Reading a nanobody interface on a RelE/ParE family toxin

The target is a type II toxin-antitoxin system RelE/ParE family toxin from Oribacterium parvum: MTSNYQYNFTKKVETDLDEILSYISIELSNPDAAASFLKDLQAVLASICSVPKIGRIVDNEFLPNREIRKSLVGNYVLYYLPDIKEKRIYVLRILYGRRNLDELVREINHF

The starting binder is a nanobody of 113 residues: EVQLVESGGGVVQPGGSLRLSCVASRITFSNFLTAWYRQTPGNQRDWLATITYLSRTNYADSVKGRFTVSRDNAKNTVYLQMNSLRPEDTALYYCRDLGDDYWGQGTLVTVSS

Co-folded model of the target and the binder:
Amino acid sequence: MTSNYQYNFTKKVETDLDEILSYISIELSNPDAAASFLKDLQAVLASICSVPKIGRIVDNEFLPNREIRKSLVGNYVLYYLPDIKEKRIYVLRILYGRRNLDELVREINHF
Amino acid sequence: EVQLVESGGGVVQPGGSLRLSCVASRITFSNFLTAWYRQTPGNQRDWLATITYLSRTNYADSVKGRFTVSRDNAKNTVYLQMNSLRPEDTALYYCRDLGDDYWGQGTLVTVSS
């Protein structure tokens, strides 16, 4: 009953997460803050899997797919694409703030 | 239901070595952040080392140079290699999955002559 959708990480997201967690837990010497970030991420992913359209549509004229959505996890933005037919959430990137939109567009299109 | 099982503890003389293992019972153990802690009676758990999914590591000053954390994602296992052990390293050692915030039950390490 609980999981209507399942999420998938891209390889870029695995790298994004590794960098984020390394920064918080290692560079800032704060493993508890890193654990809190992961807890928040899991809660946001659970919400997205329950209500796939809960995140706001990314309105950028350079993105060809108008179904890409975003949600906040602390100071980071989680970008995802719901696949209604397969009942899957493709997590595309997790990036600090809204910066580097050009880089995001290029990387999403190479998905 | 993720279960973490530590193993590899035992009795060793000062200067000796032990290798601890932390095995997850389910595939979700490939979570993104794992840490090792230790605890002596009457004290809080002390953080020792952290490892990310892609094997980036950090160590507490008290064990840096003597302890090495590593992981084998294919086996859902994180290791703690402990060298040059000292009597003050005697403790109950725990692994913690920071993604799902689970702790193992601990494995006892005793360093004595």

The site is mostly helical. One target stretch, from E14 to I26, presents acidic, hydroxyl and hydrophobic side chains, and another runs from P31 to L45, with Y7 and F9 alongside. Residues are numbered sequentially along each chain, without an antibody numbering scheme. Every structure and binding outcome here is computed, with no experimental measurement behind it. Each design is compared with the working design, the best so far, which begins as the starting nanobody.

Can you tell me whether R96N, in CDR3, improves or worsens binding? Prediction: it worsens it. Binder R96 forms a salt bridge with target D32, whereas the shorter, neutral asparagine finds no lasting partner. Other contacts go too: binder L33 with target A34, binder W47 with target P31, and the backbone hydrogen bond from binder G99 to target Q42. The charge pair probably helps seat the wider interface, and R96 stays.

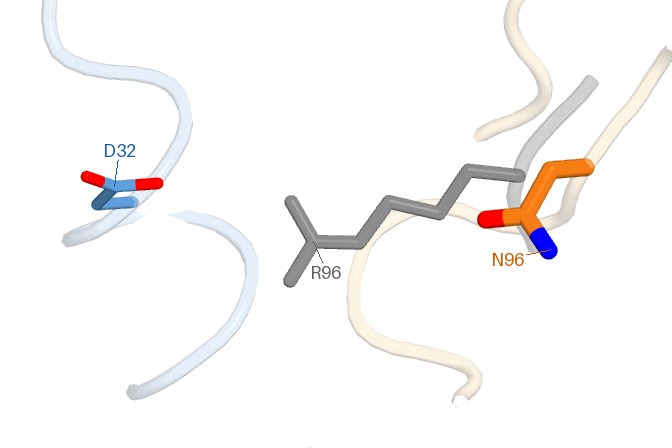
R96N beside target D32, with the old side chain gray, the new one orange and target residues blue. These views use one predicted model apiece and draw its polar contacts as dashes; the text counts only contacts that most of the models share.

Could N31K and T34Y, together in CDR1, cost the binder some of its grip? Prediction: no, the grip tightens. Binder N31 has no regular partner, but K31 forms a salt bridge with target E14. Position 34 makes no sustained target contact as either threonine or tyrosine. The new charge pair is a plausible explanation, though neither edit is tried alone. Both enter the working design.

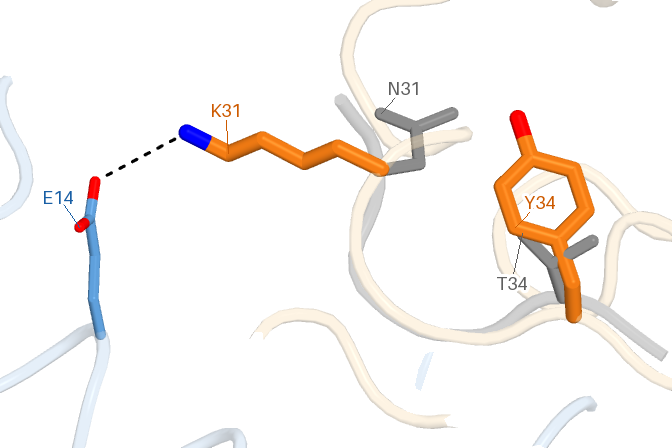
N31K and T34Y, shown with target E14.

Tell me plainly: do T50K and R56N, in CDR2, help or harm binding? Prediction: they harm it greatly. In the working design, binder R56 forms a salt bridge with target D18 and lies against E19 and S22; N56 offers only a hydrogen bond to D18. Binder T50 grazes target S25 and P31, and K50 merely grazes S22 and S25. Binder T52 also loses touch with target S22. Either the lost charge pair or the longer lysine could be responsible, and both edits are dropped.

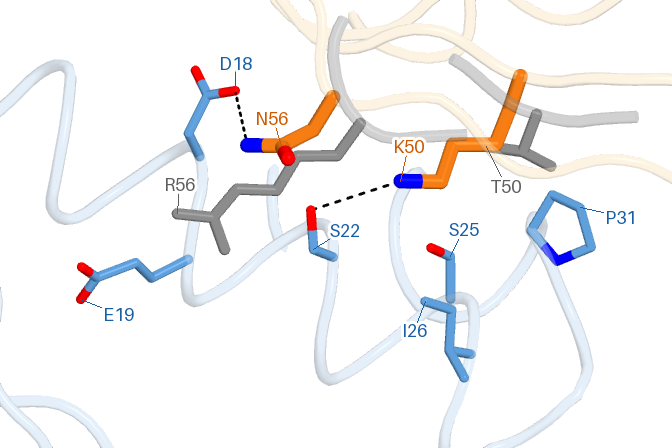
R56N and T50K among target D18, E19, S22, S25, I26 and P31.

Is the L54F variant, edited in CDR2, a stronger binder than the working design? Prediction: no, weaker. Binder L54 rests against target D18 and hydrogen-bonds to it through the backbone. Phenylalanine keeps both interactions and also reaches target T15, so the contacts do not explain the decline. The working design keeps L54.

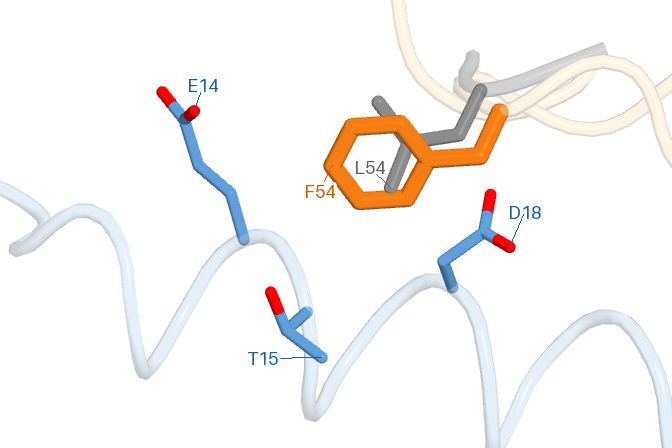
L54F near target E14, T15 and D18.

Does R56Y improve or worsen binding? Prediction: it worsens it. The binder's tyrosine lies against target D18 and S22, but it cannot replace arginine's salt bridge to D18, and the contact with E19 disappears. Binder L98 also slips off target P31. This single edit suggests that the acidic patch prefers a positive charge to an aromatic ring, and R56 remains.

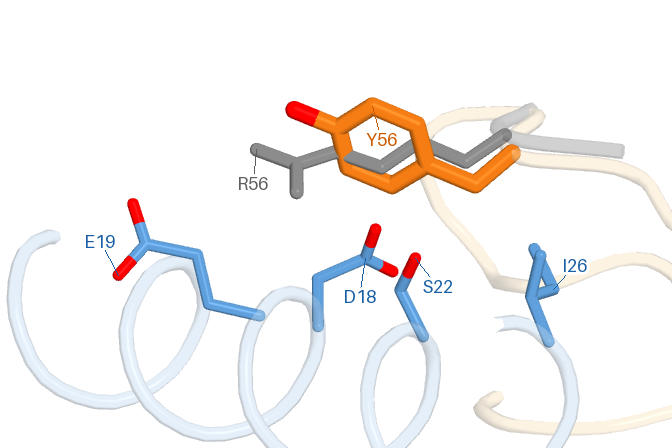
R56Y with target D18, E19, S22 and I26.

Could T52V, in CDR2, loosen the binder's hold? Prediction: yes, the hold loosens. Binder T52 touches target D18 and S22 and hydrogen-bonds to D18. Valine is nearly the same shape, keeps those neighbours and adds target L21, but it has a methyl in place of the hydroxyl. The extra hydrophobic contact apparently does not repay the lost hydrogen bond, so threonine stays.

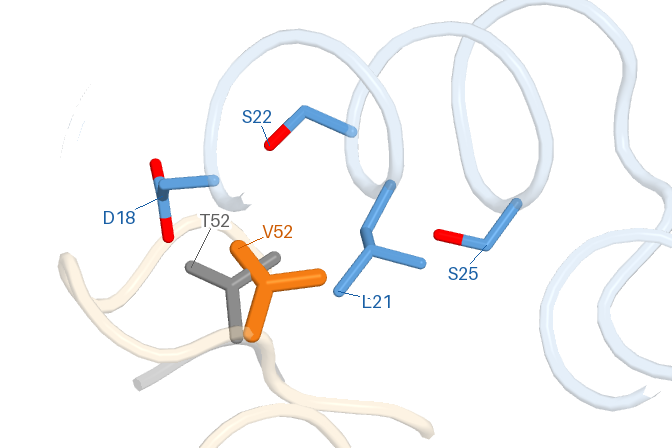
T52V with target D18, L21, S22 and S25.

Do the CDR1 edits F29Y and F32L help or harm binding? Prediction: they harm it badly. Binder F29 nestles among target Y7, F9, L38, L41, Q42 and L45, a mostly hydrophobic pocket, while Y29 retains only Q42. Binder F32 meets target F9 and L17, while L32 meets L21 instead, and binder T52 stops pressing against target D18. A hydroxyl may be unwelcome in the pocket, and leucine may be too small to replace a ring, but the pair cannot separate these effects. Neither edit is kept.

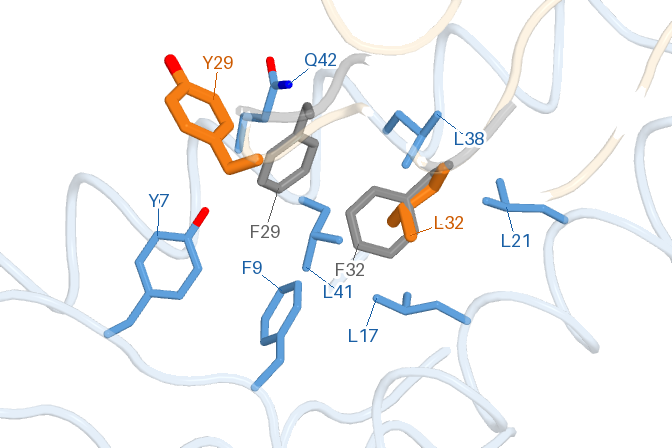
F29Y and F32L with target Y7, F9, L17, L21, L38, L41 and Q42.

Does T52G give a stronger binder than the working design? Prediction: no, a far weaker one. Binder G52 only brushes target D18, giving up both threonine's hydrogen bond and its close fit against D18 and S22. Valine, which retains the bulk, costs less, so both shape and hydroxyl seem to matter. Glycine may also make the loop more flexible. T52 stays.

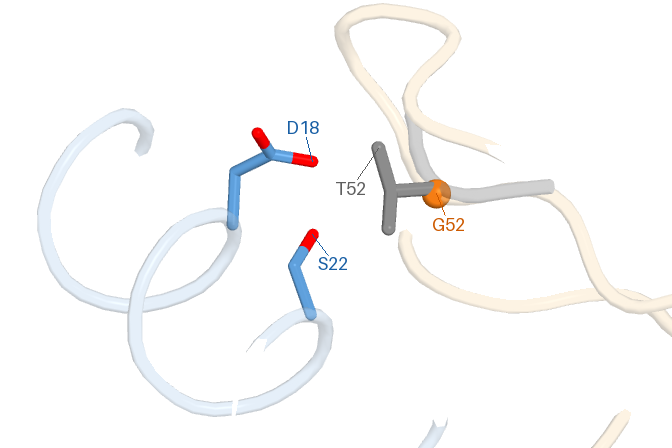
T52G beside target D18 and S22.

Can you tell me whether D100Y, in CDR3, improves or worsens binding? Prediction: it improves it. Binder D100 hydrogen-bonds to target Q42, and Y100 lies against that glutamine instead. An exposed hydrogen bond competes with water and can be worth little, so a broad ring covering Q42 may be the better bargain. Y100 joins the working design.

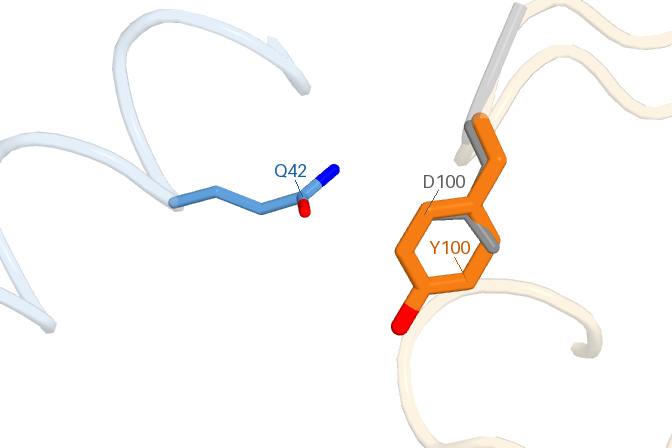
D100Y beside target Q42.

Could L54F, made now with Y100 in place, cost the binder some grip? Prediction: no, the grip tightens. Binder F54 touches target D18 and holds the backbone hydrogen bond to it, just as leucine does, this time without reaching T15. The same edit was predicted to weaken the binder carrying D100, and the contacts do not explain the reversal. Its value may depend on the rest of the binder or on variability in the calculation. F54 is carried forward.

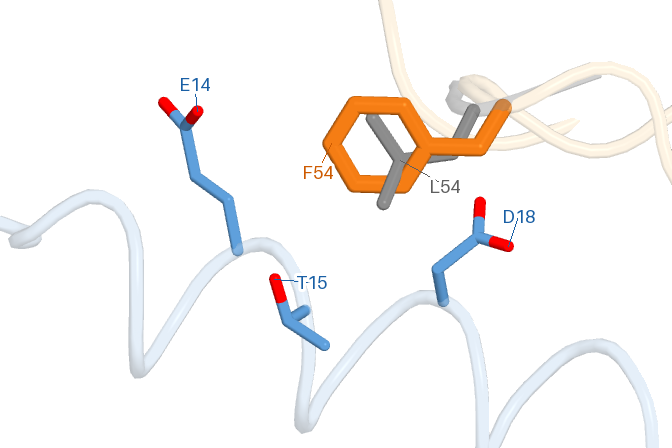
L54F in the Y100 binder, near target E14, T15 and D18.

Tell me whether T57R, in CDR2, helps or harms binding. Prediction: neither, really. Threonine and arginine at this binder position both just skim target I26, and the new charge finds no partner. The position seems peripheral, and the working design keeps T57.

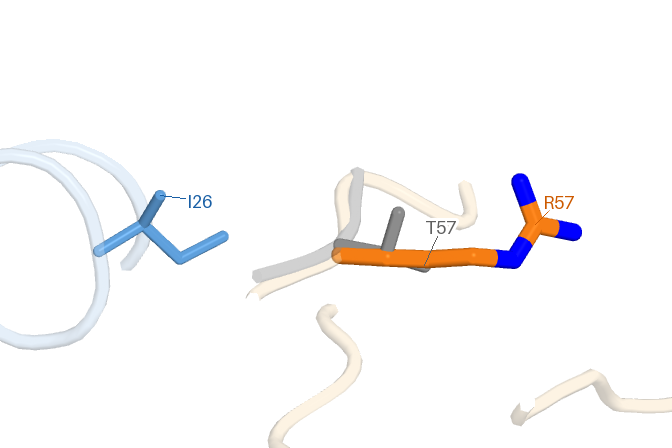
T57R near target I26.

Is the K31R variant a stronger binder than the working design? Prediction: no, much weaker. Binder R31 forms a salt bridge with target E14, as K31 does, so the contacts leave this large drop unexplained. Arginine's broad, flat tip differs from lysine's compact amine, and equal charge need not mean equal fit. K31 stays.

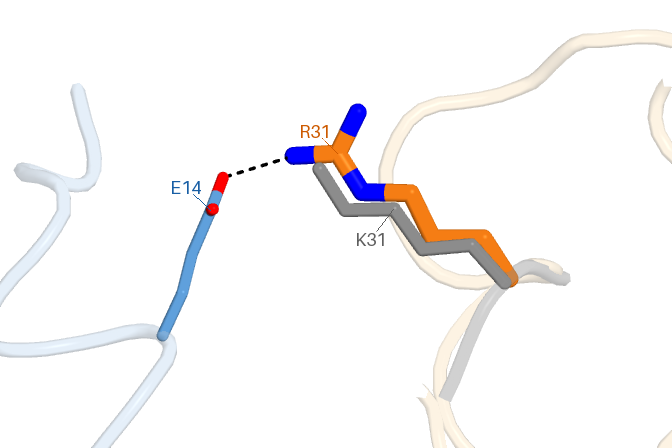
K31R beside target E14.

Does N58D, in CDR2, improve or worsen binding? Prediction: neither; it looks neutral. Binder N58 leans on target I26 and hydrogen-bonds to its backbone. Aspartate keeps the contact but, lacking the amide donor, loses the bond. That bond appears to contribute little here, and with no gain from the edit, N58 remains.

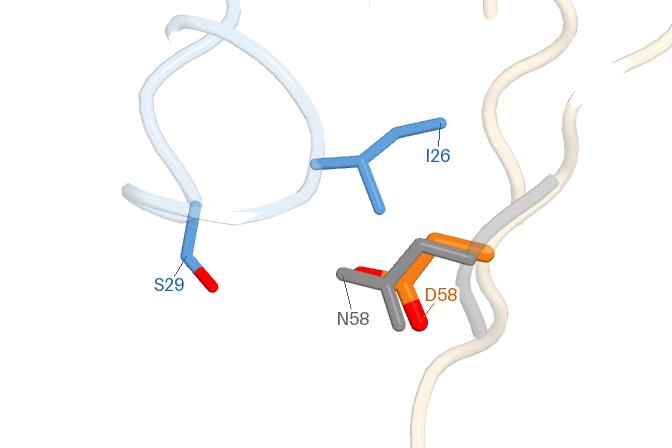
N58D with target I26 and S29.

Could F32Y weaken the binder's grip? Prediction: no, the grip stays about as before. Binder F32 now sits against target F9, L17 and L21. Tyrosine preserves all of these, and also touches and hydrogen-bonds to target E14. The shared ring probably does the useful work, with the new bond perhaps only repaying the hydroxyl's loss of water. F32 is retained.

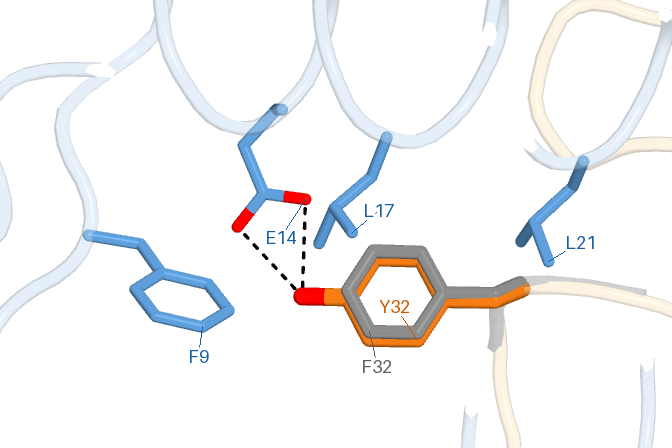
F32Y with target F9, E14, L17 and L21.

Do L98Q and D101Q, together in CDR3, help or harm binding? Prediction: they harm it severely. Binder L98 rests on target P31 and A35, and binder D101 also meets A35. After the edits the nanobody takes a different pose, in which Q98 only grazes target I26 and Q101 has no persistent partner. A polar amide may suit the nonpolar patch poorly, although either edit could drive the shift. Both are discarded.

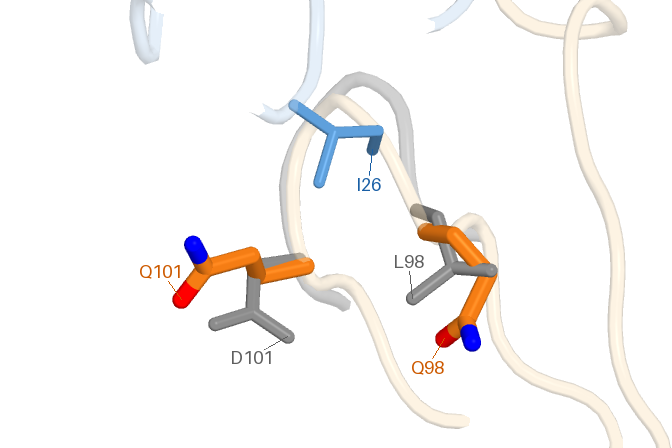
L98Q and D101Q with target I26, the old binder laid onto the new pose.

Do L33Y in CDR1 and Y53F in CDR2 make a stronger binder than the working design? Prediction: no, a far weaker one. Binder L33 fits against target L21 and S25, and binder Y53 hydrogen-bonds to target D18 through its backbone. The variant cannot be placed reliably, so its contacts are unknown. Phenylalanine could in principle keep a backbone bond, which makes crowding at 33 a reasonable but untested guess. Neither edit is adopted.

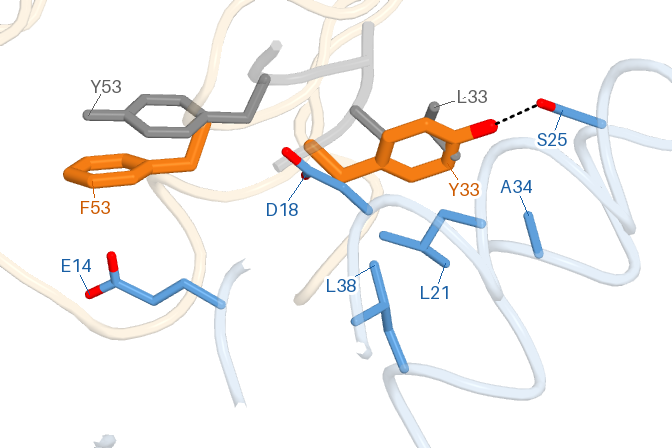
L33Y and Y53F with target E14, D18, L21, S25, A34 and L38.

Can you tell me whether L98W improves or worsens binding? Prediction: it worsens it greatly. Where binder L98 sits against target P31 and A35, the tryptophan variant yields no trustworthy arrangement of the complex. The large, rigid ring system may not fit the space that leucine occupies. L98 stays.

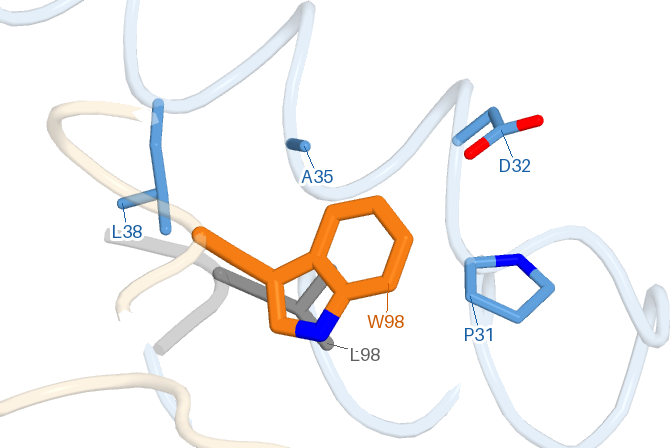
L98W with target P31, D32, A35 and L38.

Could R56T in CDR2 and G99F in CDR3 cost the binder some of its hold? Prediction: yes, a great deal of it. Binder R56 supplies a salt bridge to target D18 and a contact with S22, while binder G99 hydrogen-bonds to target Q42 through its backbone. The variant's position on the target is too uncertain to read new contacts. Threonine removes the charge, and phenylalanine may crowd or reshape the loop, but the blame cannot be divided. Both edits are dropped.

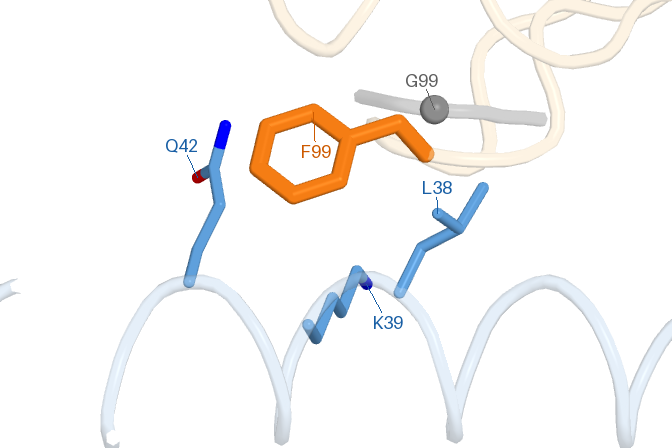
G99F with target L38, K39 and Q42.

Tell me plainly whether L98Y helps or harms binding. Prediction: it harms it greatly. Binder Y98 still meets target P31 and A35, as leucine does, but the interface shifts elsewhere. Binder F54 gains target T15, while binder L33 loses target L21 and binder N58 loses its hydrogen bond to the backbone of target I26. As with tryptophan, the likely trouble is bulk, which here may nudge the nanobody out of place. L98 is kept.

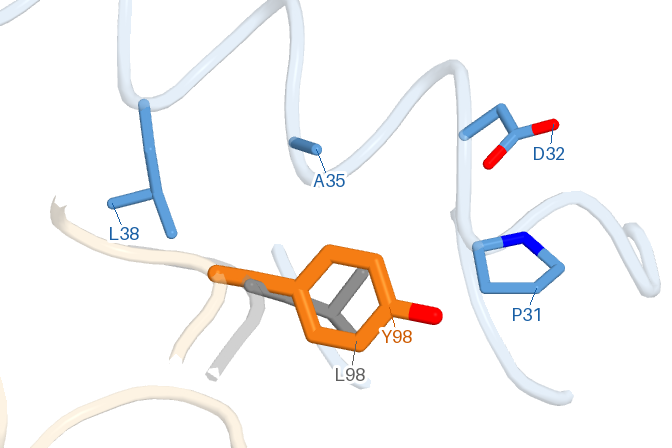
L98Y with target P31, D32, A35 and L38.

The best design overall carries N31K, T34Y, L54F and D100Y, and is predicted to bind far better than the start, with a confidently modelled interface: EVQLVESGGGVVQPGGSLRLSCVASRITFSKFLYAWYRQTPGNQRDWLATITYFSRTNYADSVKGRFTVSRDNAKNTVYLQMNSLRPEDTALYYCRDLGYDYWGQGTLVTVSS

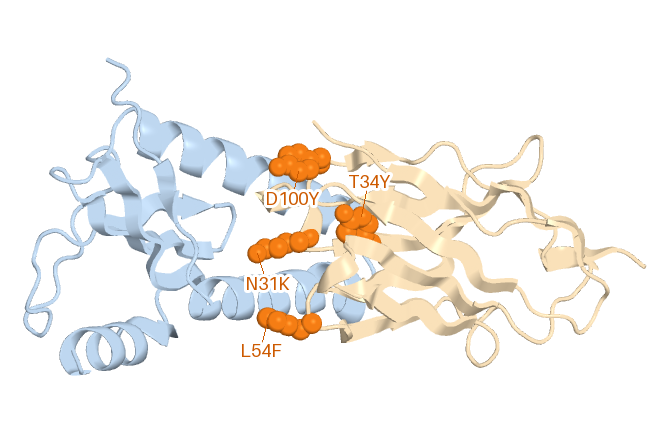
The whole final complex, with the target pale blue, the binder pale orange and the side chains that differ from the start as orange spheres.

So what does this target want from a binder? The predictions favor positive charges facing its acidic residues: binder K31 at target E14, R56 at D18 and R96 at D32. Target D18 is a hub, also accepting hydrogen bonds from the hydroxyl of binder T52 and the backbone at 53 and 54. For the target's hydrophobic surface, they favor binder F29 in the pocket around F9, L38, L41 and L45, phenylalanine or tyrosine at 32 against F9, L17 and L21, and leucine at 98 against P31 and A35. At target Q42 they favor tyrosine at binder position 100, beside the backbone bond from G99. The case for keeping F29, L33 and G99 rests on their contacts and on paired edits, and the advantage of F54 appears only with Y100 present.

The predictions argue against removing the charge at binder position 56 or 96, stripping the hydroxyl from 52, putting a bulky ring at 98, or treating arginine as a substitute for K31. Positions 57 and 58 tolerate the edits tried. An added contact alone is no promise of better predicted binding, because the side chain must also suit its neighbours and leave the rest of the interface in place.